Nanobody substitutions against an LSM domain protein from Eubacteriales

The site on this LSM domain protein from Eubacteriales posed a mixed chemical problem. Its strands presented nonpolar side chains interspersed with lysines and an aspartate, while glutamates lay in the neighbouring helices and loop. A binder had to cover this surface while compensating the charged groups and backbone amides that it deprived of water.

The target sequence was: MVNIWDFANSSIVKLRTIEGNEYKGKVVCVDDAEEDEEVTEDSITIDVKGKYIGFNQSEIEIIEEVK

The starting binder was a 126-residue nanobody (VHH): QVQLQESGGGLVQAGGSLRLSCAASGNISRIKMMGWYRQAPGKERELVASIMRNGYTNYADSVKGRFTISRDNAKNTVYLQMNSLKPEDTAVYYCAALVRLGRYFSPSDENFYVYWGQGTQVTVSS

Here is the predicted structure of the unmutated complex.
């Protein structure tokens, strides 16, 4: 199982969701679940050409660093 | 509820520098991103710079290399260091904060920002 925290210091990643959607972008942040937000799992946010997109750990099928 | 208070605006000669501050107070633990926008007379409000809680930054092309956004987590304050100022930088500068969002957001889309300061005037004379 891929742990998104392994990518917290990566520059660029490729990511495929469990629904089959694919994204490539710069890692903005990795966040833990927040007590006050009803957010129950960790997430990674990537910058796809100026659009920031967040993915929960459970939504990610594949993530890998791009050299 | 979040309150944003800008300071540091004023009049400066071209080539000069100013540092803007934005102090955040209230329920600040939910702020995910803060940014500076500006609006010149007769123009639309535009993103100048944004910074995520973890320090990830974004800049408008027109200010890259001249402006630096930074964050002091202990003071809950975001700064905009503006160097090599030009008359074209003359505008009202607004601090803005984005709290929790869904899957998608953009630092340059002002509609994602929930809280806004009142603005501070920056005037750059030639």
């Amino acid at each position: 199982m891929v742990n998104i925290w392994d990518f917290a210091n990566s520059s660029i990643v490729k990511l495929r969701t469990i629904e089959g959607n694919e994204y490539k972008g710069k890692v903005v942040c990795v966040d833990d679940a927040e007590e006050d937000e009803e957010v129950t799992e960790d997430s990674i946010t990537i910058d796809v050409k100026g659009k920031y997109i967040g993915f929960n750990q459970s939504e990610i099928e594949i993530i890998e660093e791009v050299k | 509820q979040v309150q944003l208070q800008e300071s540091g605006g004023g009049l400066v000669q071209a080539g000069g520098s100013l540092r803007l501050s934005c102090a955040a107070s209230g329920n600040i633990s939910r702020i995910k991103m803060m940014g500076w926008y500006r609006q010149a007379p007769g123009k639309e409000r535009e993103l100048v710079a944004s910074i995520m809680r973890n320090g990830y930054t974004n800049y408008a092309d027109s200010v890259k290399g001249r402006f630096t956004i930074s964050r002091d987590n202990a003071k809950n304050t975001v700064y905009l260091q503006m160097n090599s100022l030009k008359p074209e930088d003359t505008a009202v500068y607004y601090c803005a904060a984005l709290v929790r969002l869904g899957r998608y957001f953009s630092p340059s889309d002002e509609n994602f920002y929930v809280y806004w300061g009142q603005g501070t005037q920056v005037t750059v004379s030639s």

Residues were numbered sequentially along each chain, without an antibody scheme. Nothing was measured: all structures were predicted, and each effect came from comparing the computed interfaces. Every design was made from the best one so far, called the parent.

In the starting model, binder residues Met33 (CDR1), Met52 and Tyr56 (CDR2), and Phe105 and Pro107 (CDR3) gathered around target Tyr52. The backbones of binder Arg103 and Phe105 hydrogen-bonded to those of target Gly54 and Tyr52, respectively. Binder Arg100 formed a salt bridge with target Glu37, and binder Arg103 with target Glu59.

1. Put simply, changing binder arginine 100 to tyrosine left the nanobody predicted to stick to the target about as tightly as before. In CDR3, Arg100 had rested against target Glu37 and paired with its charge, whereas the neutral tyrosine found no lasting partner. The salt bridge seemed to contribute little, perhaps because water solvated these charges nearly as well. The starting design remained the parent.

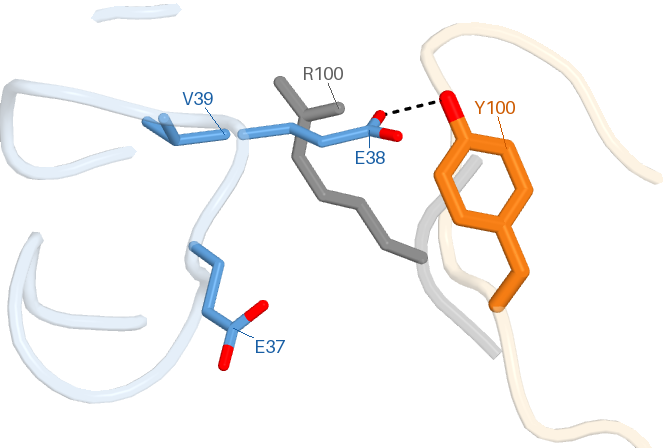
Binder arginine 100 to tyrosine, with the old side chain in gray, the new one in orange, and target Glu37, Glu38 and Val39 in blue. Here and below, any dashes link polar atoms that lie close in one sampled model; only those that persist from model to model count as bonds in the text.

2. The variant combining binder tyrosine 56 to histidine with phenylalanine 105 to glycine was predicted to be strongly affinity-lowering. Tyr56 had lain against target Val28 and Tyr52 and hydrogen-bonded to target Asp47, while Phe105 had met target Tyr52 through both packing and a backbone hydrogen bond. The variant could not be placed reliably on the target. A smaller ring at 56 and a flexible residue without a side chain at 105 could each have weakened the packing, and their effects could not be separated. Neither was kept.

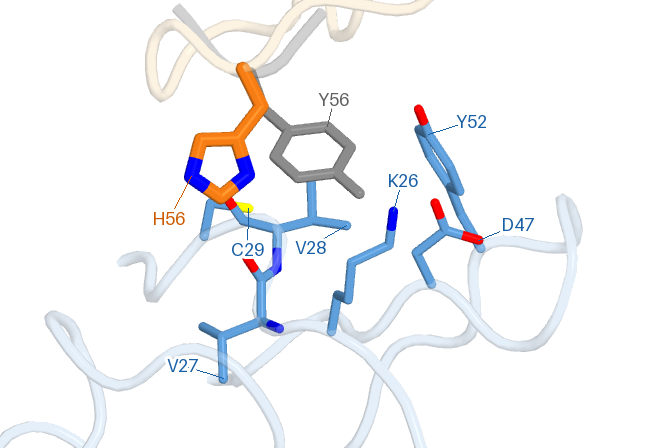
Binder tyrosine 56 to histidine, overlaid on the parent's pose, with target Lys26, Val27, Val28, Cys29, Asp47 and Tyr52.

3. Predicted affinity after changing binder tyrosine 56 to arginine and arginine 100 to tyrosine was greatly reduced. No dependable binding geometry emerged, and the parent stayed. Because the substitution at 100 had been neutral alone, Arg56 was the likelier cause. Arginine could in principle have paired with target Asp47, but its flexible, charged side chain was probably a poor replacement for a ring against target Val28 and Tyr52.

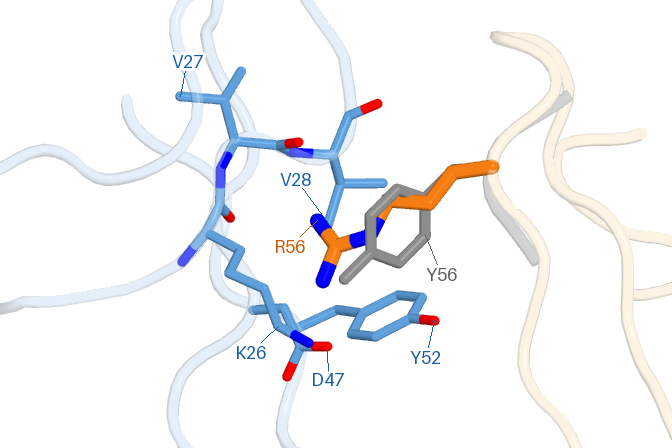
Binder tyrosine 56 to arginine, overlaid on the parent's pose, with target Lys26, Val27, Val28, Asp47 and Tyr52.

4. Changing binder tyrosine 56 to glutamate appeared detrimental to predicted binding. The variant's position on the target was uncertain, so its contacts could not be read. Glutamate presumably gave up the aromatic packing on target Val28 and Tyr52 while bringing a negative charge toward target Asp47. This single substitution showed that position 56 mattered on its own, and it was discarded.

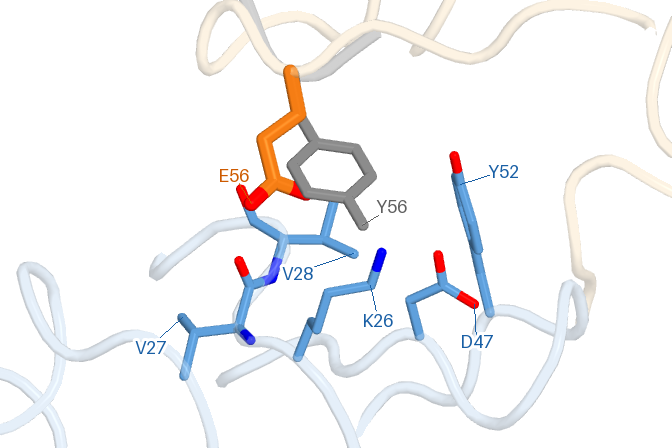
Binder tyrosine 56 to glutamate, superposed on the parent's pose, beside target Lys26, Val27, Val28, Asp47 and Tyr52.

5. With binder tyrosine 104 changed to glutamate, the design was predicted to rank above the parent as a binder. This CDR3 residue sat between the two that paired with the target's backbone. Tyr104 had leaned on target Lys51, and Glu104 kept that contact while also reaching target Ile53. A carboxylate near a lysine may have been electrostatically favorable, although the model showed packing and no salt bridge. The Glu104 design became the parent.

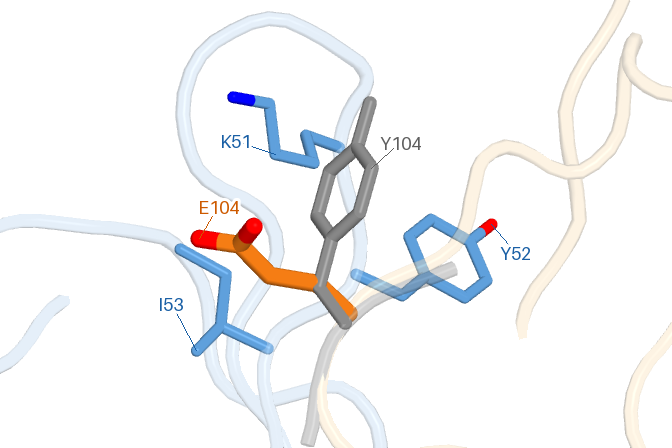
Binder tyrosine 104 to glutamate, with target Lys51, Tyr52 and Ile53.

6. Put simply, changing binder phenylalanine 105 to tryptophan was predicted to make the nanobody stick less tightly. Trp105 preserved the packing and backbone hydrogen bond with target Tyr52 and additionally touched target Thr45. The contacts therefore did not explain the loss, though the bulkier indole may have fitted less comfortably beside the paired backbones. Phe105 was retained.

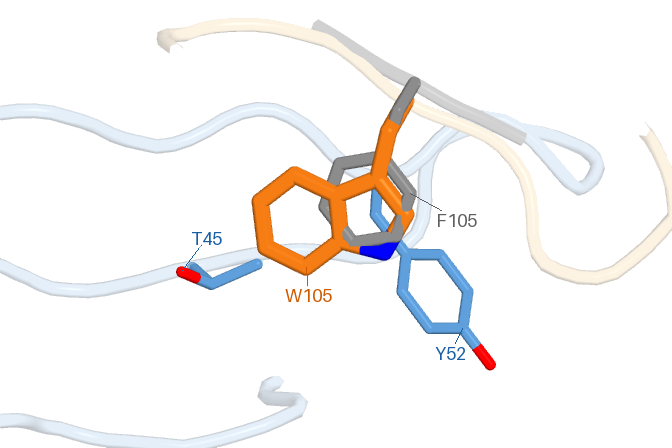
Binder phenylalanine 105 to tryptophan, with target Thr45 and Tyr52.

7. The variant carrying binder tyrosine 56 to serine and leucine 101 to methionine was computed to be strongly affinity-lowering. In this parent, Tyr56 spread across target Lys26, Val27, Val28, Asp47 and Tyr52 and hydrogen-bonded to the aspartate. Leu101, in the binder's CDR3, only grazed target Cys29, Asp31 and Thr45. The variant gave no trustworthy complex and was dropped. Serine's hydroxyl came without tyrosine's reach or surface, making position 56 the likelier cause, but a contribution from Met101 could not be excluded.

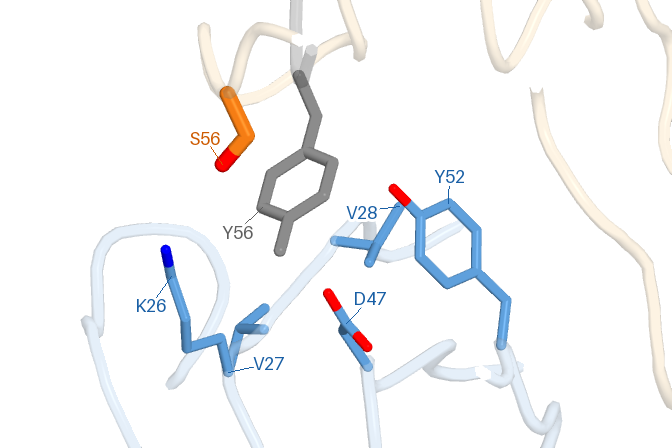
Binder tyrosine 56 to serine, with target Lys26, Val27, Val28, Asp47 and Tyr52.

8. Modelled affinity improved after binder asparagine 54 was changed to serine. In CDR2, Asn54 had hydrogen-bonded to the backbone of target Val28. Ser54 preserved that bond and also settled against target Cys29. The shorter side chain plausibly satisfied the same backbone while fitting more closely to the strand. Ser54 was carried forward with Glu104.

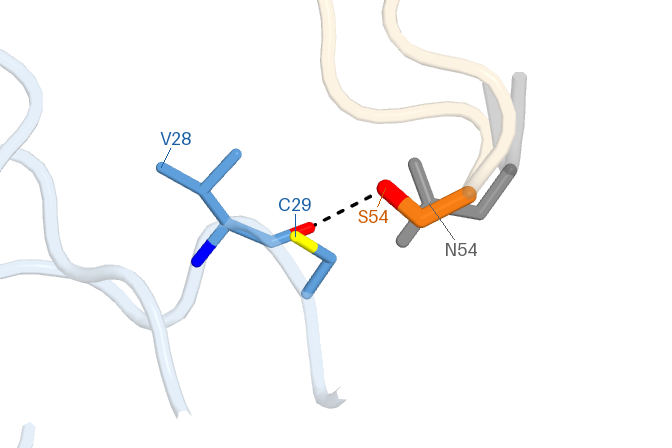
Binder asparagine 54 to serine, with target Val28 and Cys29.

9. Changing binder proline 107 to methionine appeared severely detrimental to predicted binding. Pro107 had pressed against target Tyr52 from CDR3, and the variant had no well-defined placement. Methionine is also nonpolar, so hydrophobicity alone seemed insufficient. Proline's compact ring restricts the backbone and may have held the loop in a suitable shape. The parent was kept.

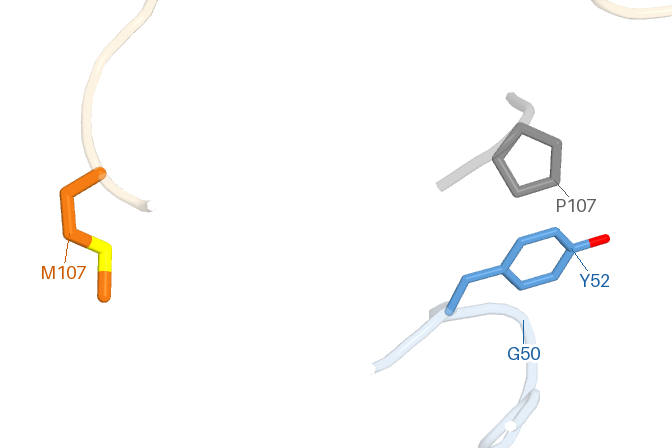
Binder proline 107 to methionine, overlaid on the parent's pose, with target Gly50 and Tyr52.

10. With binder valine 99 changed to threonine and glycine 102 to proline, the design ranked alongside the parent in predicted binding. Neither CDR3 position engaged the target consistently, before or after. Elsewhere, the hydrogen bond from binder Ser106 to the backbone of target Gly50 disappeared without evident cost, suggesting that it was dispensable. The substitutions were not carried forward.

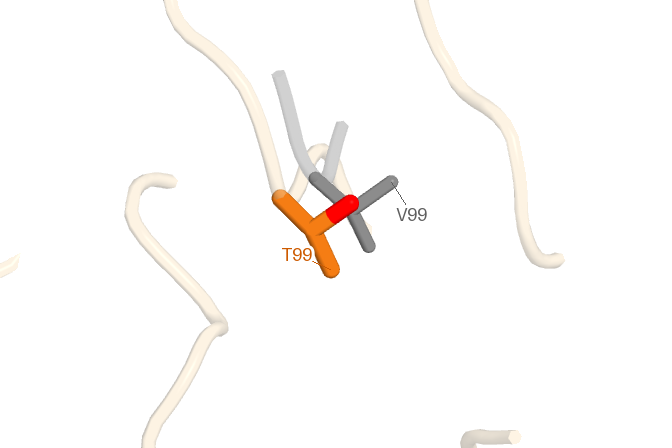
Binder valine 99 to threonine, with no target residue near enough to draw.

11. Put simply, changing binder arginine 53 to aspartate left the nanobody expected to stick about as well as before. In this parent, Arg53 of CDR2 had no stable partner on the target. Asp53 came close to the like charge of target Asp31, yet no clear penalty followed, possibly because solvent screened the repulsion. Arg53 stayed.

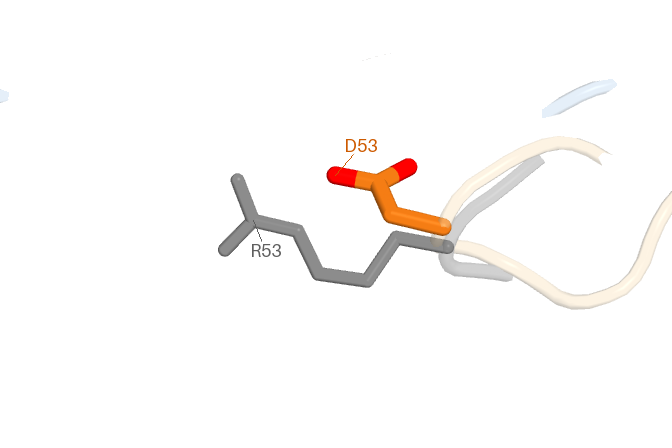
Binder arginine 53 to aspartate, with no target residue within drawing range.

12. The variant combining binder arginine 30 to serine with leucine 98 to alanine was predicted to be affinity-enhancing. Neither position 30 in CDR1 nor position 98 in CDR3 made persistent contact with the target in either design, and binder Ser106 lost its hydrogen bond to the backbone of target Gly50. The contacts did not account for the gain. Smaller side chains might have altered how the loops settled, but neither substitution could be credited individually. Both entered the new parent, joining Ser54 and Glu104.

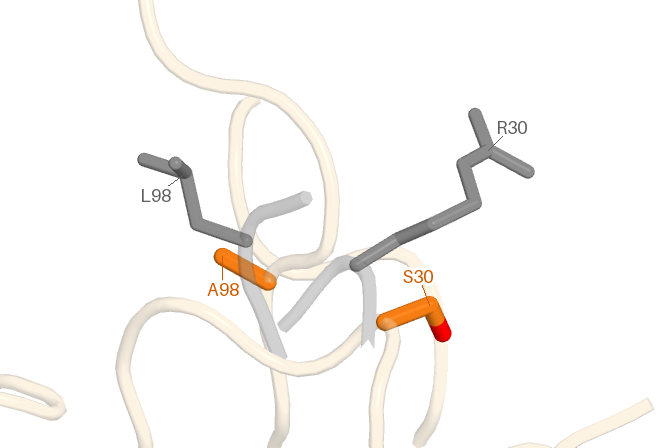
Binder arginine 30 to serine and leucine 98 to alanine, with no target residue close enough to show.

13. Predicted affinity was reduced after changing binder methionine 52 to phenylalanine and serine 106 to tryptophan. In CDR2, Phe52 kept methionine's contacts with target Val28 and Tyr52 and added target Cys29. In CDR3, Ser106 had only brushed target Gly50, whereas Trp106 lay against target Gly50 and Lys51. The added contacts did not explain the decline, although either large ring might have crowded the interface. Both substitutions were discarded.

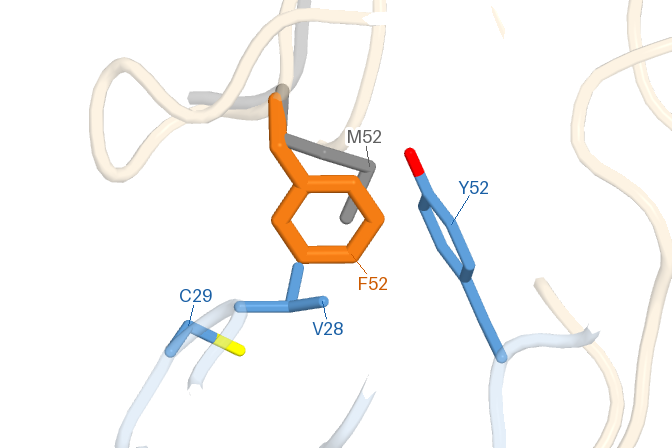
Binder methionine 52 to phenylalanine, with target Val28, Cys29 and Tyr52.

14. Changing binder phenylalanine 112 to valine appeared inconsequential for predicted binding. This residue, late in CDR3, had no sustained contact with the target in either form. Its ring seemed unnecessary even as indirect support for the interface. The parent was unchanged.

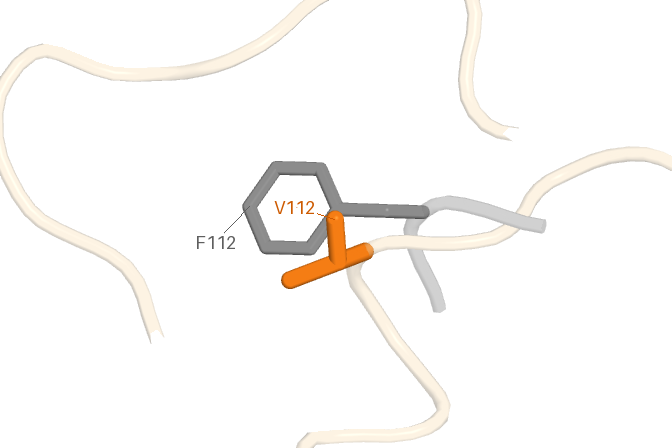
Binder phenylalanine 112 to valine, with no target residue near enough to appear.

15. With binder arginine 100 changed to glutamate and glycine 102 to proline, the design was predicted to rank level with the parent. Arg100 had formed salt bridges with target Glu37 and Glu38, while Glu100 held no regular contact, and position 102 remained unengaged. Tolerance of a charge reversal agreed with design 1 in suggesting that pairing with this acidic loop added little. Neither substitution was adopted.

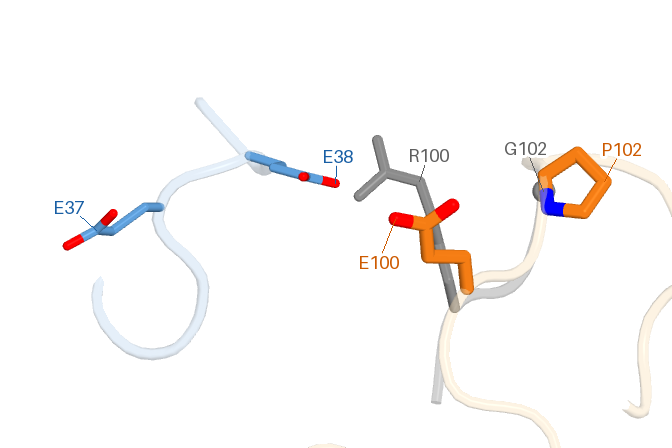
Binder arginine 100 to glutamate and glycine 102 to proline, with target Glu37 and Glu38.

16. Put simply, changing binder proline 107 to isoleucine was predicted to make the nanobody stick far less tightly. Ile107 still touched target Tyr52 and gained both packing and a backbone hydrogen bond with target Gly50. Binder Asn58 also acquired hydrogen bonds to target Asp47 and Tyr52. These gains offered no explanation for the loss. Together with design 9, the result suggested that proline's shape or backbone restraint mattered more than extra contacts. Pro107 was retained.

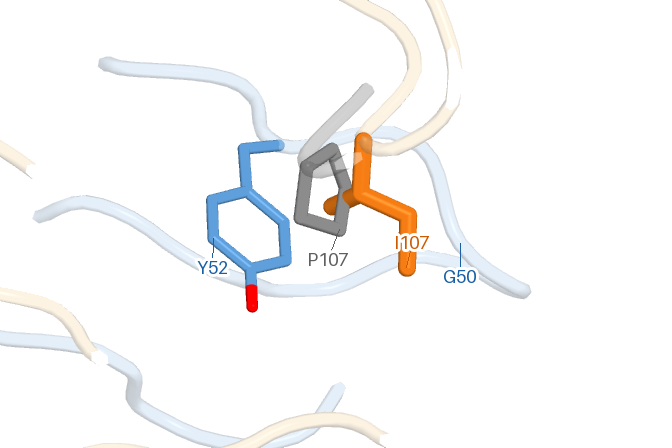
Binder proline 107 to isoleucine, with target Gly50 and Tyr52.

17. The variant with binder valine 99 changed to threonine alone was computed to be affinity-preserving. Neither side chain had a lasting contact with the target. Threonine resembles valine in size and branching, which probably explained why CDR3 accepted it here and in design 10. The parent kept Val99.

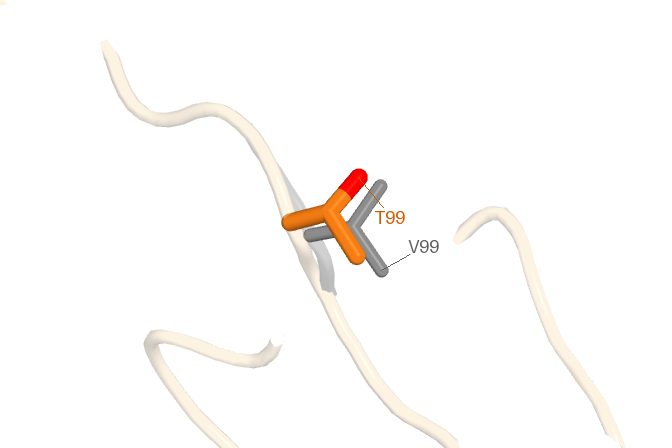
Binder valine 99 to threonine, with no target residue close enough to include.

18. Predicted affinity after changing binder serine 29 to aspartate was essentially unchanged. This CDR1 position did not engage the target steadily with either residue, so the new negative charge probably lay too far from the acidic surface to matter. The substitution was not kept.

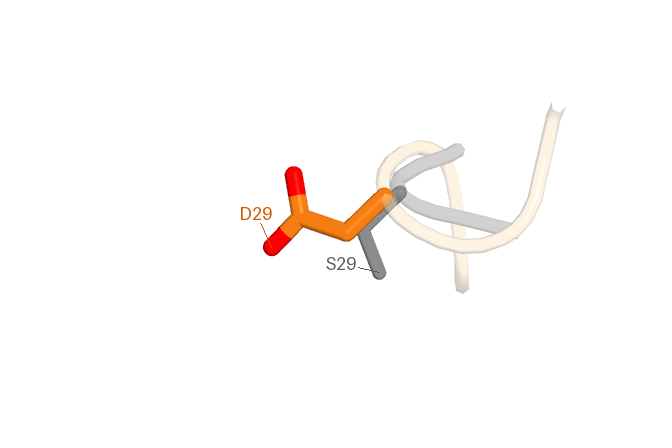
Binder serine 29 to aspartate, with no target residue near enough to draw.

The best design overall was design 12: QVQLQESGGGLVQAGGSLRLSCAASGNISSIKMMGWYRQAPGKERELVASIMRSGYTNYADSVKGRFTISRDNAKNTVYLQMNSLKPEDTAVYYCAAAVRLGREFSPSDENFYVYWGQGTQVTVSS

It carried arginine 30 to serine, asparagine 54 to serine, leucine 98 to alanine and tyrosine 104 to glutamate. It ranked far above the start in predicted binding, and its interface was modelled with moderate confidence. In that model, binder Arg53 also formed a salt bridge with target Glu35, a contact absent when position 53 was tested.

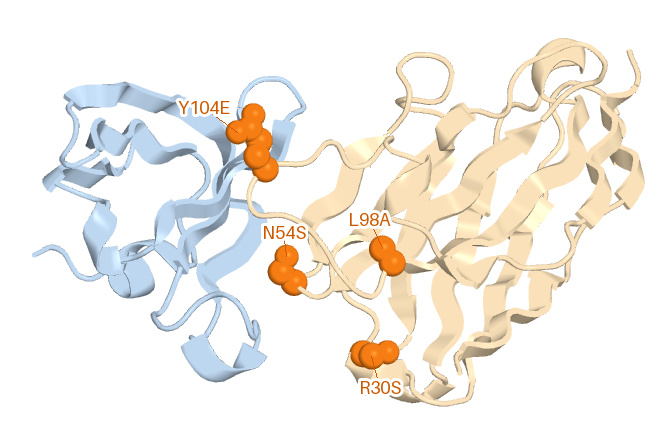
The whole final complex, with the target in pale blue, the binder in pale orange, and side chains that differ from the start as orange spheres.

Taken together, the predictions favored a binder that enclosed target Tyr52 and Val28 while pairing its CDR3 backbone with target Tyr52 and Gly54. On the binder, they favored tyrosine at 56, for broad packing and a hydrogen bond to target Asp47, along with phenylalanine at 105 and proline at 107. They preferred a small hydrogen-bonding serine at 54, and glutamate at 104 beside target Lys51 and Ile53. Methionine at 52 and the small residues at 30 and 98 were supported only by paired substitutions, and binder Arg103, with its salt bridge to target Glu59, was never varied.

The predictions were largely indifferent to the substitutions tried at binder positions 29, 53, 99, 100, 102 and 112, even where a charge was reversed. They disfavored replacing binder Tyr56 or Pro107, enlarging the ring at 105, and introducing large aromatics at 52 and 106 together. Several of those designs gained contacts while losing predicted affinity, so the fit around target Tyr52 appeared to matter more than added contact.